Design review of a minibinder against a DUF4913 domain-containing protein from Actinomycetes

Target sequence: MTDEDLDDWRDVEPTDQAEAATAGQMVFASVDDFVAERLRYMYARRVGPQNVAQHRWAADWWNYPEAVSRLEALWRSWEHLRLDGPLGMSTWWRDHADYHMAVLLSPEGPFAKSMDRNEGTESLPHRPRPVEVG

Starting binder, 73 residues: LFDDLPLSAAFRAEAEDLVREFRENRIRFGSPAMEELDFRLFQLQMRVRASGPAGPETAKELFRKFMEYVIAN

A model of the two together, with the target as the first chain:
Amino acid sequence: MTDEDLDDWRDVEPTDQAEAATAGQMVFASVDDFVAERLRYMYARRVGPQNVAQHRWAADWWNYPEAVSRLEALWRSWEHLRLDGPLGMSTWWRDHADYHMAVLLSPEGPFAKSMDRNEGTESLPHRPRPVEVG
Amino acid sequence: LFDDLPLSAAFRAEAEDLVREFRENRIRFGSPAMEELDFRLFQLQMRVRASGPAGPETAKELFRKFMEYVIAN
Repeated sequence: MTDEDLDDWRDVEPTDQAEAATAGQMVFASVDDFVAERLRYMYARRVGPQNVAQHRWAADWWNYPEAVSRLEALWRSWEHLRLDGPLGMSTWWRDHADYHMAVLLSPEGPFAKSMDRNEGTESLPHRPRPVEVG
Repeated sequence: LFDDLPLSAAFRAEAEDLVREFRENRIRFGSPAMEELDFRLFQLQMRVRASGPAGPETAKELFRKFMEYVIAN
């Protein structure tokens, strides 16, 4: 084990919880986190309006119902297929990501009217979702 | 690299091995080799995430720094 499976918690808490039974836990709490923290870097493309690029993306994608539905499907399939090791991720890319991202990035897709473009790198543009200030 | 991240020596060595593998094998974005590399990065990320109170933020920054390097190279 790394230092946690058998006795990793020597000082803090000798609570040897059944950590091996912690199965099925999602990595991302929401599709928002999945897109912001992973997908936008994994599917880097030059994006912009019609005279700037051939692909489209909206930094505020959560305002587009079709995009939300497709991205939620991508997130949930990623959470499932990541457990199948390297072959699971190849399946995710070919059968899920490439298909849905081709629709989303299309100039005739849900982001067709977006004016957003990359800034700096070709990671997909992203605007932080407003959070409630406590 | 990852010099400004609070990584253990072991985690740092693992992360740097992944970068070296990407570079030495001339792995292309979107290739099967990149998919396998991404899976191994993900496994490291989860171990870093579980490593202590700073783990979750460190794991996010590890992935971001790695992928920005990949995109730029």

The site combined the target's helical residues E37, R38, Y41, M42, W78, R82 and W93 with loop residues such as V27 and A44. The binder's helix 2 met target V27, R38, W78, R82 and W93, while its helix 3 lay along target E37 and Y41. All structures and outcomes were computed rather than measured, with each change in binding reflecting how a structure prediction model rated that variant's interface. Each round was made from, and compared with, the best design so far, called the working design.

Round 1 tried F63→R in helix 3, which was predicted to weaken binding greatly. The phenylalanine had rested against target E37, R38 and Y41, and the variant could not be placed reliably. Arginine probably gave up ring packing while bringing a positive charge close to target R38.

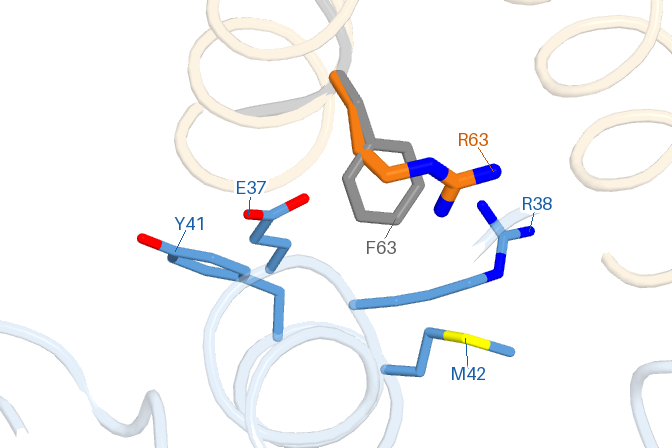
F63→R overlaid on the earlier pose, with the old side chain gray, the new one orange and target E37, R38, Y41 and M42 blue. These views use one predicted model apiece and draw its polar contacts as dashes; only those that persist from model to model count as bonds in the text.

In round 2, M46→E in helix 2 left predicted binding about the same and was not kept. Methionine had lain against target V27, which glutamate only grazed, and binder E68 and I71 lost contact with target Y41. These contacts appeared to be dispensable.

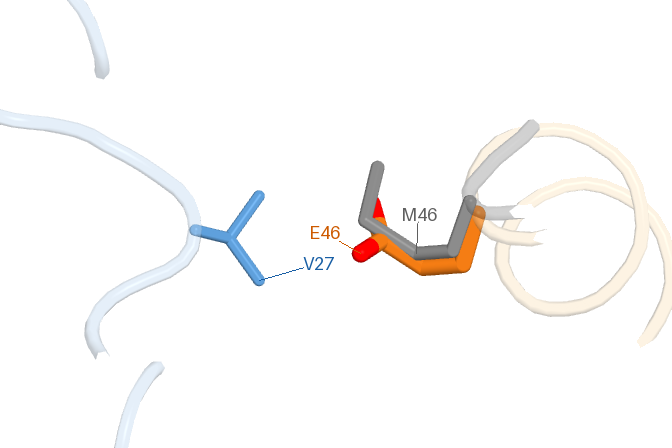
M46→E beside target V27.

The loop substitution F29→L, in round 3, was expected to make little difference to binding and was also set aside. The ring had touched target M42 and A44, whereas leucine found no lasting partner, suggesting that this packing contributed little.

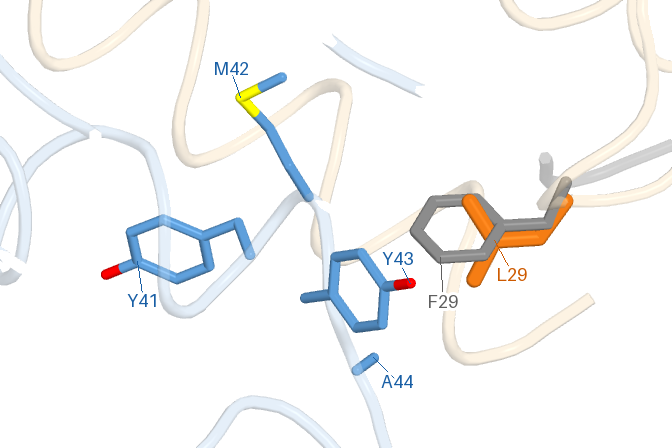
F29→L with target Y41, M42, Y43 and A44.

Round 4 combined E35→D/R64→H, and the result was expected to be a weaker binder. Binder E35 in helix 2 had leaned on target W93, and binder R64 in helix 3 on target Y41. The shorter replacements may have fallen short of those rings, but the pose was uncertain and neither could be blamed alone.

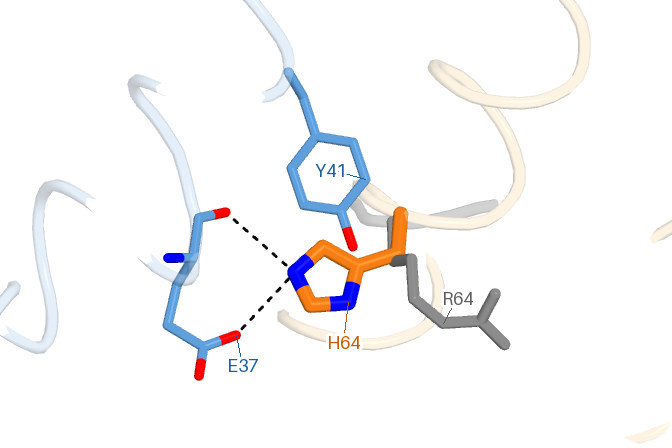
R64→H with target E37 and Y41.

F42→K in helix 2 was predicted to weaken binding in round 5. The phenylalanine had sat among target V27, W78 and R82, and no dependable pose emerged with lysine. A positive charge was probably unwelcome between nonpolar side chains and an arginine.

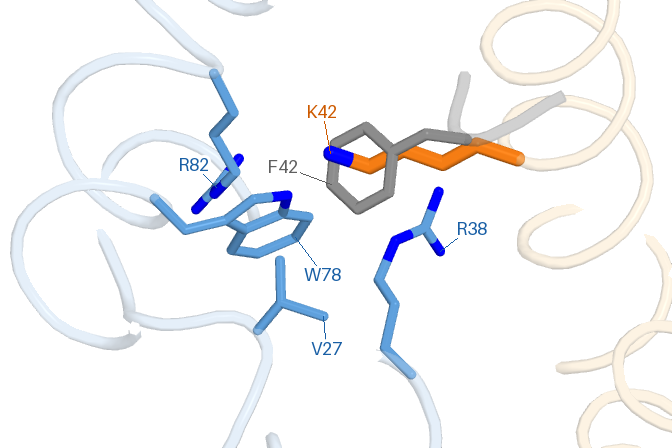
F42→K among target V27, R38, W78 and R82.

Round 6 made F63→K, giving what was expected to be a much weaker binder. The ring's contacts with target E37, R38 and Y41 gave way to an uncertain placement. Like arginine, lysine offered a flexible, charged chain where a flat, nonpolar face seemed to be needed.

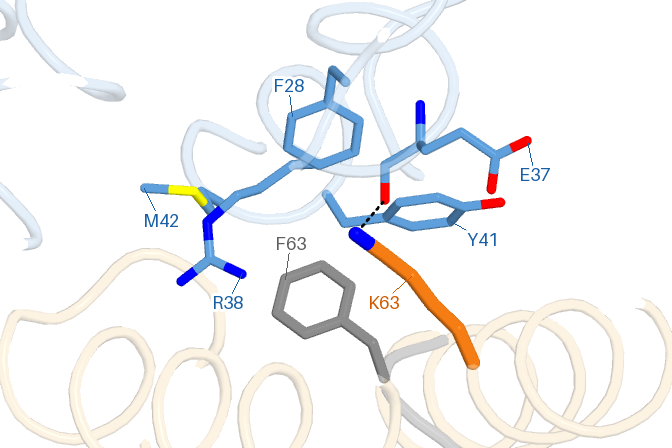
F63→K with target F28, E37, R38, Y41 and M42.

In round 7, the helix 2 pair E35→V/R49→W was predicted to weaken binding. Binder E35 had contacted target W93, and binder R49 had hydrogen-bonded to the backbone of target V27. Losing that bond was a plausible cost, though the variant had no trustworthy pose and the two effects could not be separated.

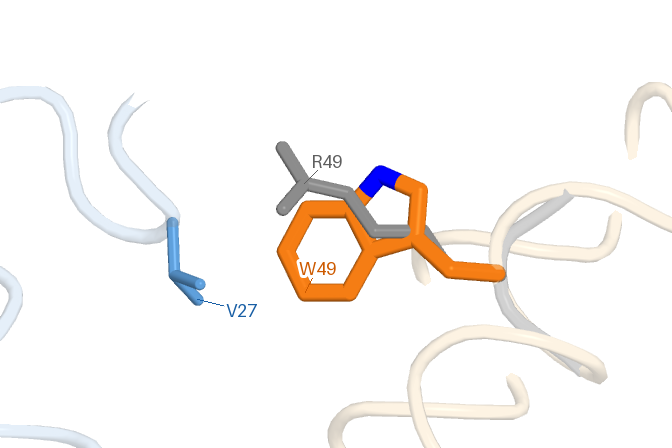
R49→W overlaid on the earlier pose, beside target V27.

A large predicted weakening of binding followed F63→E/I71→Y in round 8. Binder I71, late in helix 3, had touched target Y41, A44 and S123, and the new arrangement was unresolved. Replacing the binder's F63 ring with an acid beside target E37 could have been enough, so the tyrosine's effect remained unknown.

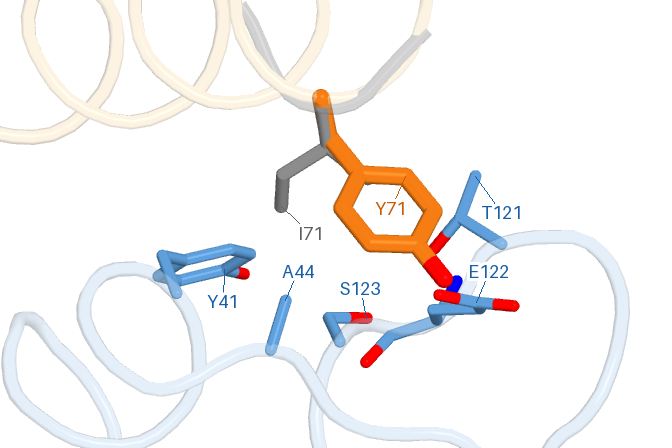
I71→Y overlaid on the earlier pose, with target Y41, A44, T121, E122 and S123.

Round 9 introduced F39→S in helix 2, which was predicted neither to strengthen nor to weaken binding appreciably. Phenylalanine had covered target G85 and P86; serine made no persistent contact, and the binder shifted. That patch seemed to affect how the binder sat more than its predicted strength. The working design stayed as it was.

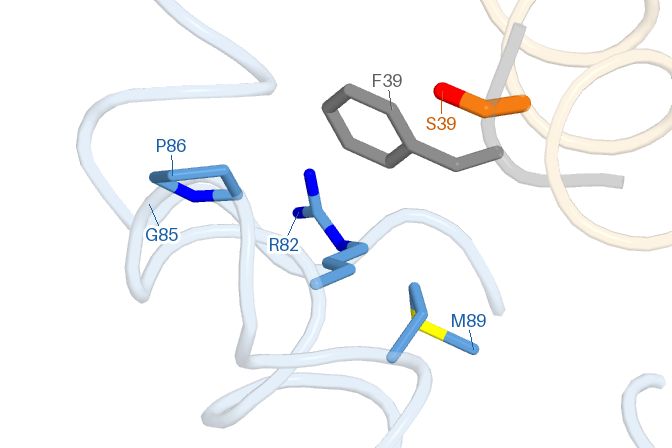
F39→S with target R82, G85, P86 and M89.

With K60→E in helix 3, the round 10 variant was expected to be a weaker binder. Lysine had lain against target E37 and formed a salt bridge with it. Reversing the charge presumably turned attraction into repulsion, although no reliable pose was available to show it.

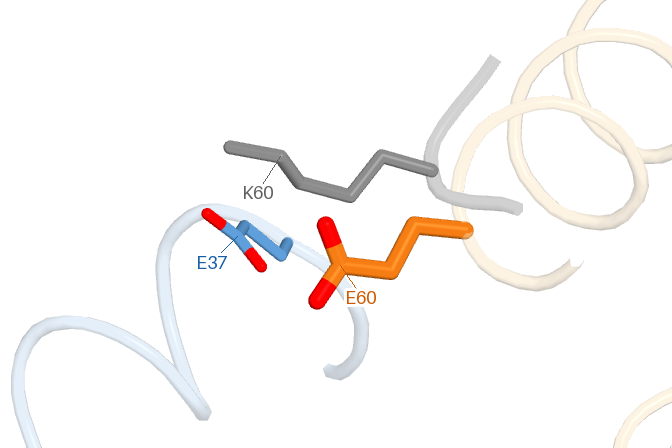
K60→E beside target E37.

Round 11 placed D38→Y/Q45→Y in helix 2 and was predicted to weaken binding sharply. Binder D38 had formed a salt bridge with target R38, which binder Q45 only brushed. The variant's position was unclear, and the lost charge pair, crowding by the new rings, or both could have been responsible.

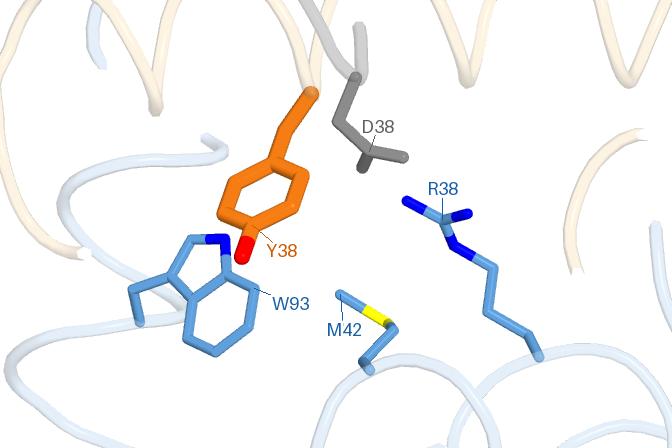
D38→Y with target R38, M42 and W93.

F63→H, in round 12, was expected to yield a far weaker binder. Histidine kept a ring at the position facing target E37, R38 and Y41, yet the complex could not be modelled with confidence. A smaller, more polar ring was apparently no substitute for phenylalanine.

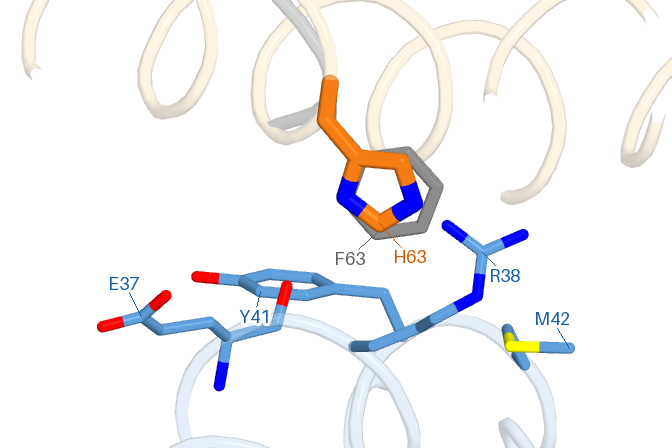
F63→H overlaid on the earlier pose, with target E37, R38, Y41 and M42.

Round 13 paired F29→P/M46→F, which was predicted to weaken binding. The original residues had touched target M42 and A44, and target V27, respectively, and the new contacts could not be established. Both positions had tolerated other substitutions, so a loop constrained by proline or a poorly fitting ring seemed likelier than simple loss of packing.

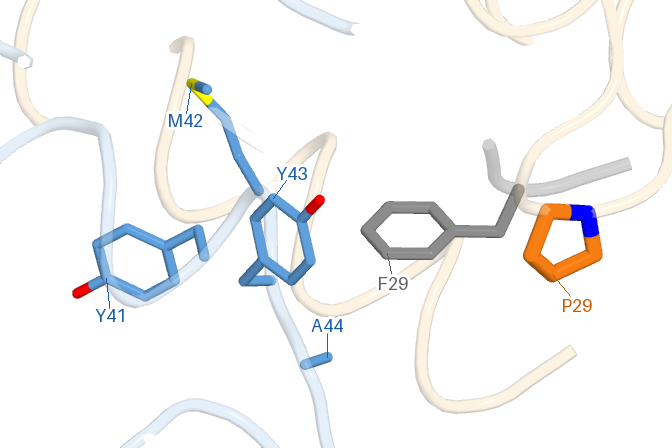
F29→P with target Y41, M42, Y43 and A44.

In round 14, F42→L was predicted to strengthen binding, and it entered the working design. Leucine kept the contacts with target W78 and R82 while giving up the one with V27. Taken with the lysine result, this suggested a nonpolar site that fitted a compact branched chain better than a ring, though the contacts alone did not explain the gain.

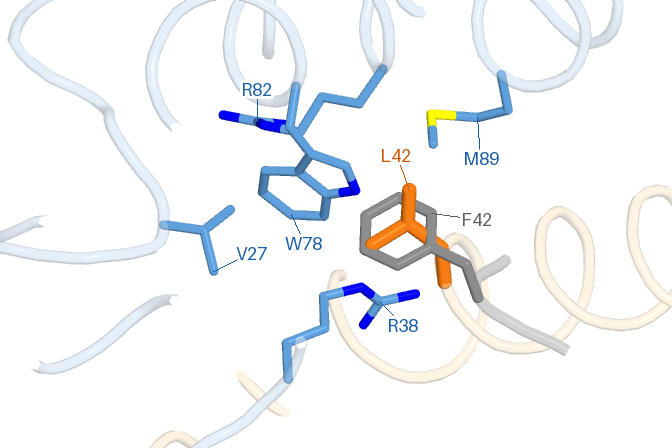
F42→L among target V27, R38, W78, R82 and M89.

Round 15 added F63→Q to that design, and the variant was expected to be a much weaker binder. The ring had by then been resting on target R38, Y41 and M42, and glutamine left the pose in doubt. Since glutamine is neutral, unwanted charge was unlikely to be the whole reason for this position's sensitivity.

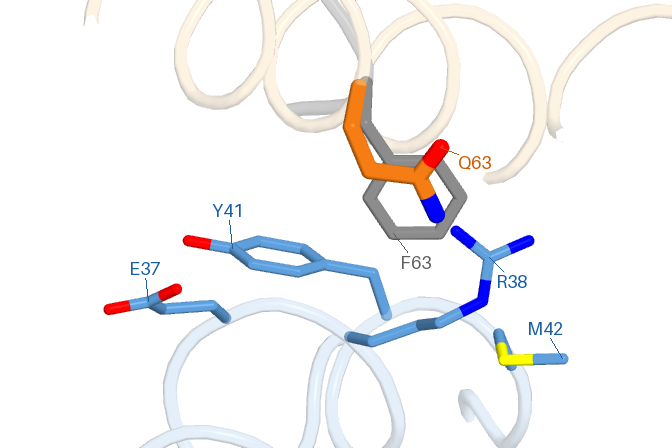
F63→Q overlaid on the earlier pose, with target E37, R38, Y41 and M42.

R49→G came in round 16 and was predicted to weaken binding. Glycine lost both the packing against target V27 and the hydrogen bond to its backbone. The binder moved, its L42 meeting target R38 and its E68 leaving target Y41. Arginine had probably helped hold helix 2 in place, and glycine may also have loosened the helix itself.

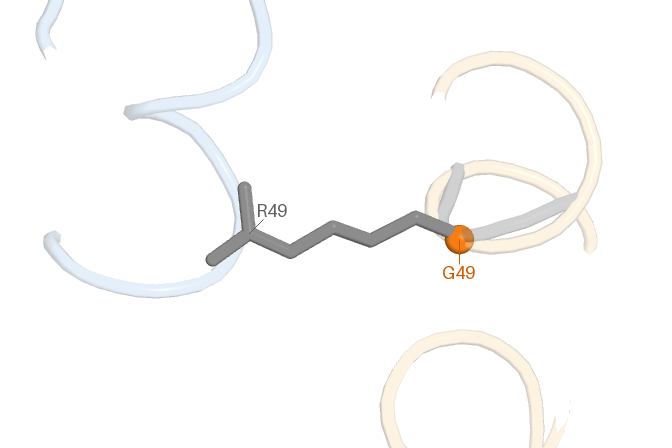
R49→G, with the old binder overlaid on the new pose and no target residue near enough to draw.

Round 17 tried E35→R, which was expected to give a much stronger binder and was carried forward alongside L42. Arginine still lay against target W93 and added a salt bridge to target D98. Binder F39 also gained contact with target M89, while binder I71 lost target S123. The likely benefit was a long side chain that preserved the tryptophan packing while offering the nearby acid an opposite charge.

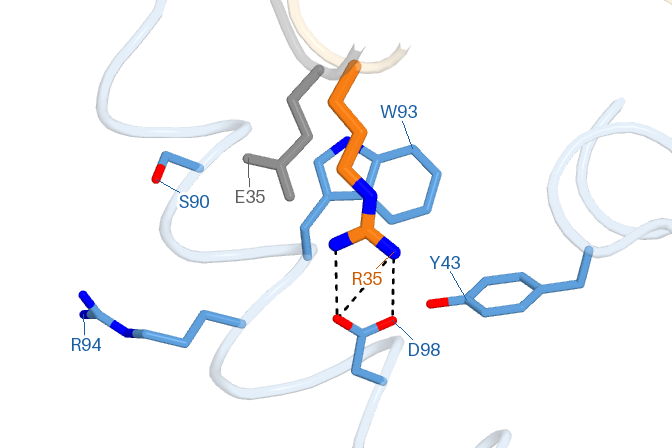
E35→R with target Y43, S90, W93, R94 and D98.

In round 18, E36→A/F63→Y was predicted to strengthen binding, and both substitutions were kept. Binder position 36, in helix 2, had no stable contact before or after. Tyrosine held on to target R38 and Y41 but no longer touched E37. Binder L42 gained target R38, and binder F39 left target G85 and P86. Tyrosine preserved a six-membered aromatic ring and alanine may have steadied the helix, but neither was tested alone.

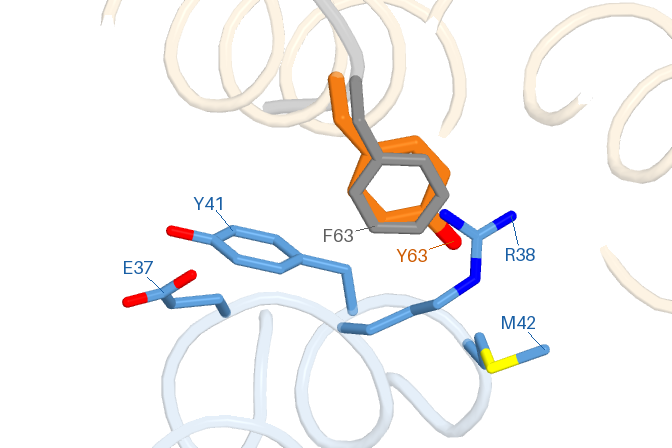
F63→Y with target E37, R38, Y41 and M42.

The best design overall carried E35→R/E36→A/F42→L/F63→Y and was expected to be a much stronger binder than the starting one, with a confidently modelled interface.

Final sequence: LFDDLPLSAAFRAEAEDLVREFRENRIRFGSPAMRALDFRLLQLQMRVRASGPAGPETAKELYRKFMEYVIAN

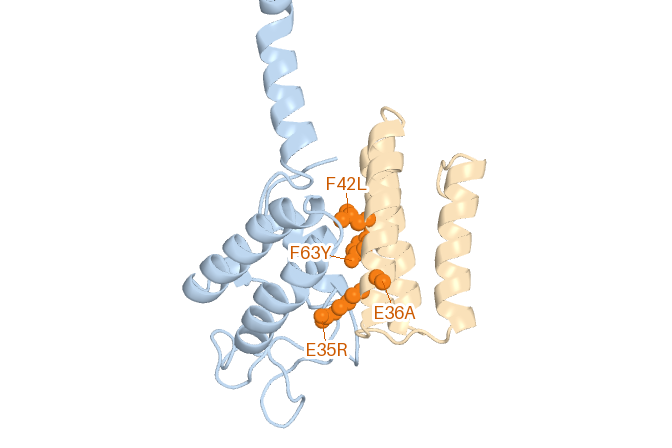
The final complex, with the target pale blue, the binder pale orange and the side chains that differ from the start as orange spheres.

On helix 3, the predictions favored a large aromatic residue at binder position 63, against target R38 and Y41. Phenylalanine served, as did tyrosine in the company of A36, whereas arginine, lysine, histidine and glutamine each carried a large predicted cost, as did the pair containing glutamate. They also favored lysine over an acid at binder position 60, facing target E37, although the final model retained only packing there. Binder R64, M67 and I71 completed the cover over target Y41, but their individual contributions were never isolated.

On helix 2, the predictions favored arginine at binder position 35 to reach both target W93 and D98, a compact nonpolar residue such as leucine at 42 against target W78 and R82, and arginine at 49 for the backbone of target V27. Keeping binder D38 paired with target R38 looked prudent, on the evidence of a double substitution only. The choices to avoid were lysine at binder position 42, glycine at 49 and tyrosines together at 38 and 45. Binder positions 29, 39 and 46 each gave up packing with little predicted effect and appeared the most open to change, though proline at 29 combined with phenylalanine at 46 was disfavored.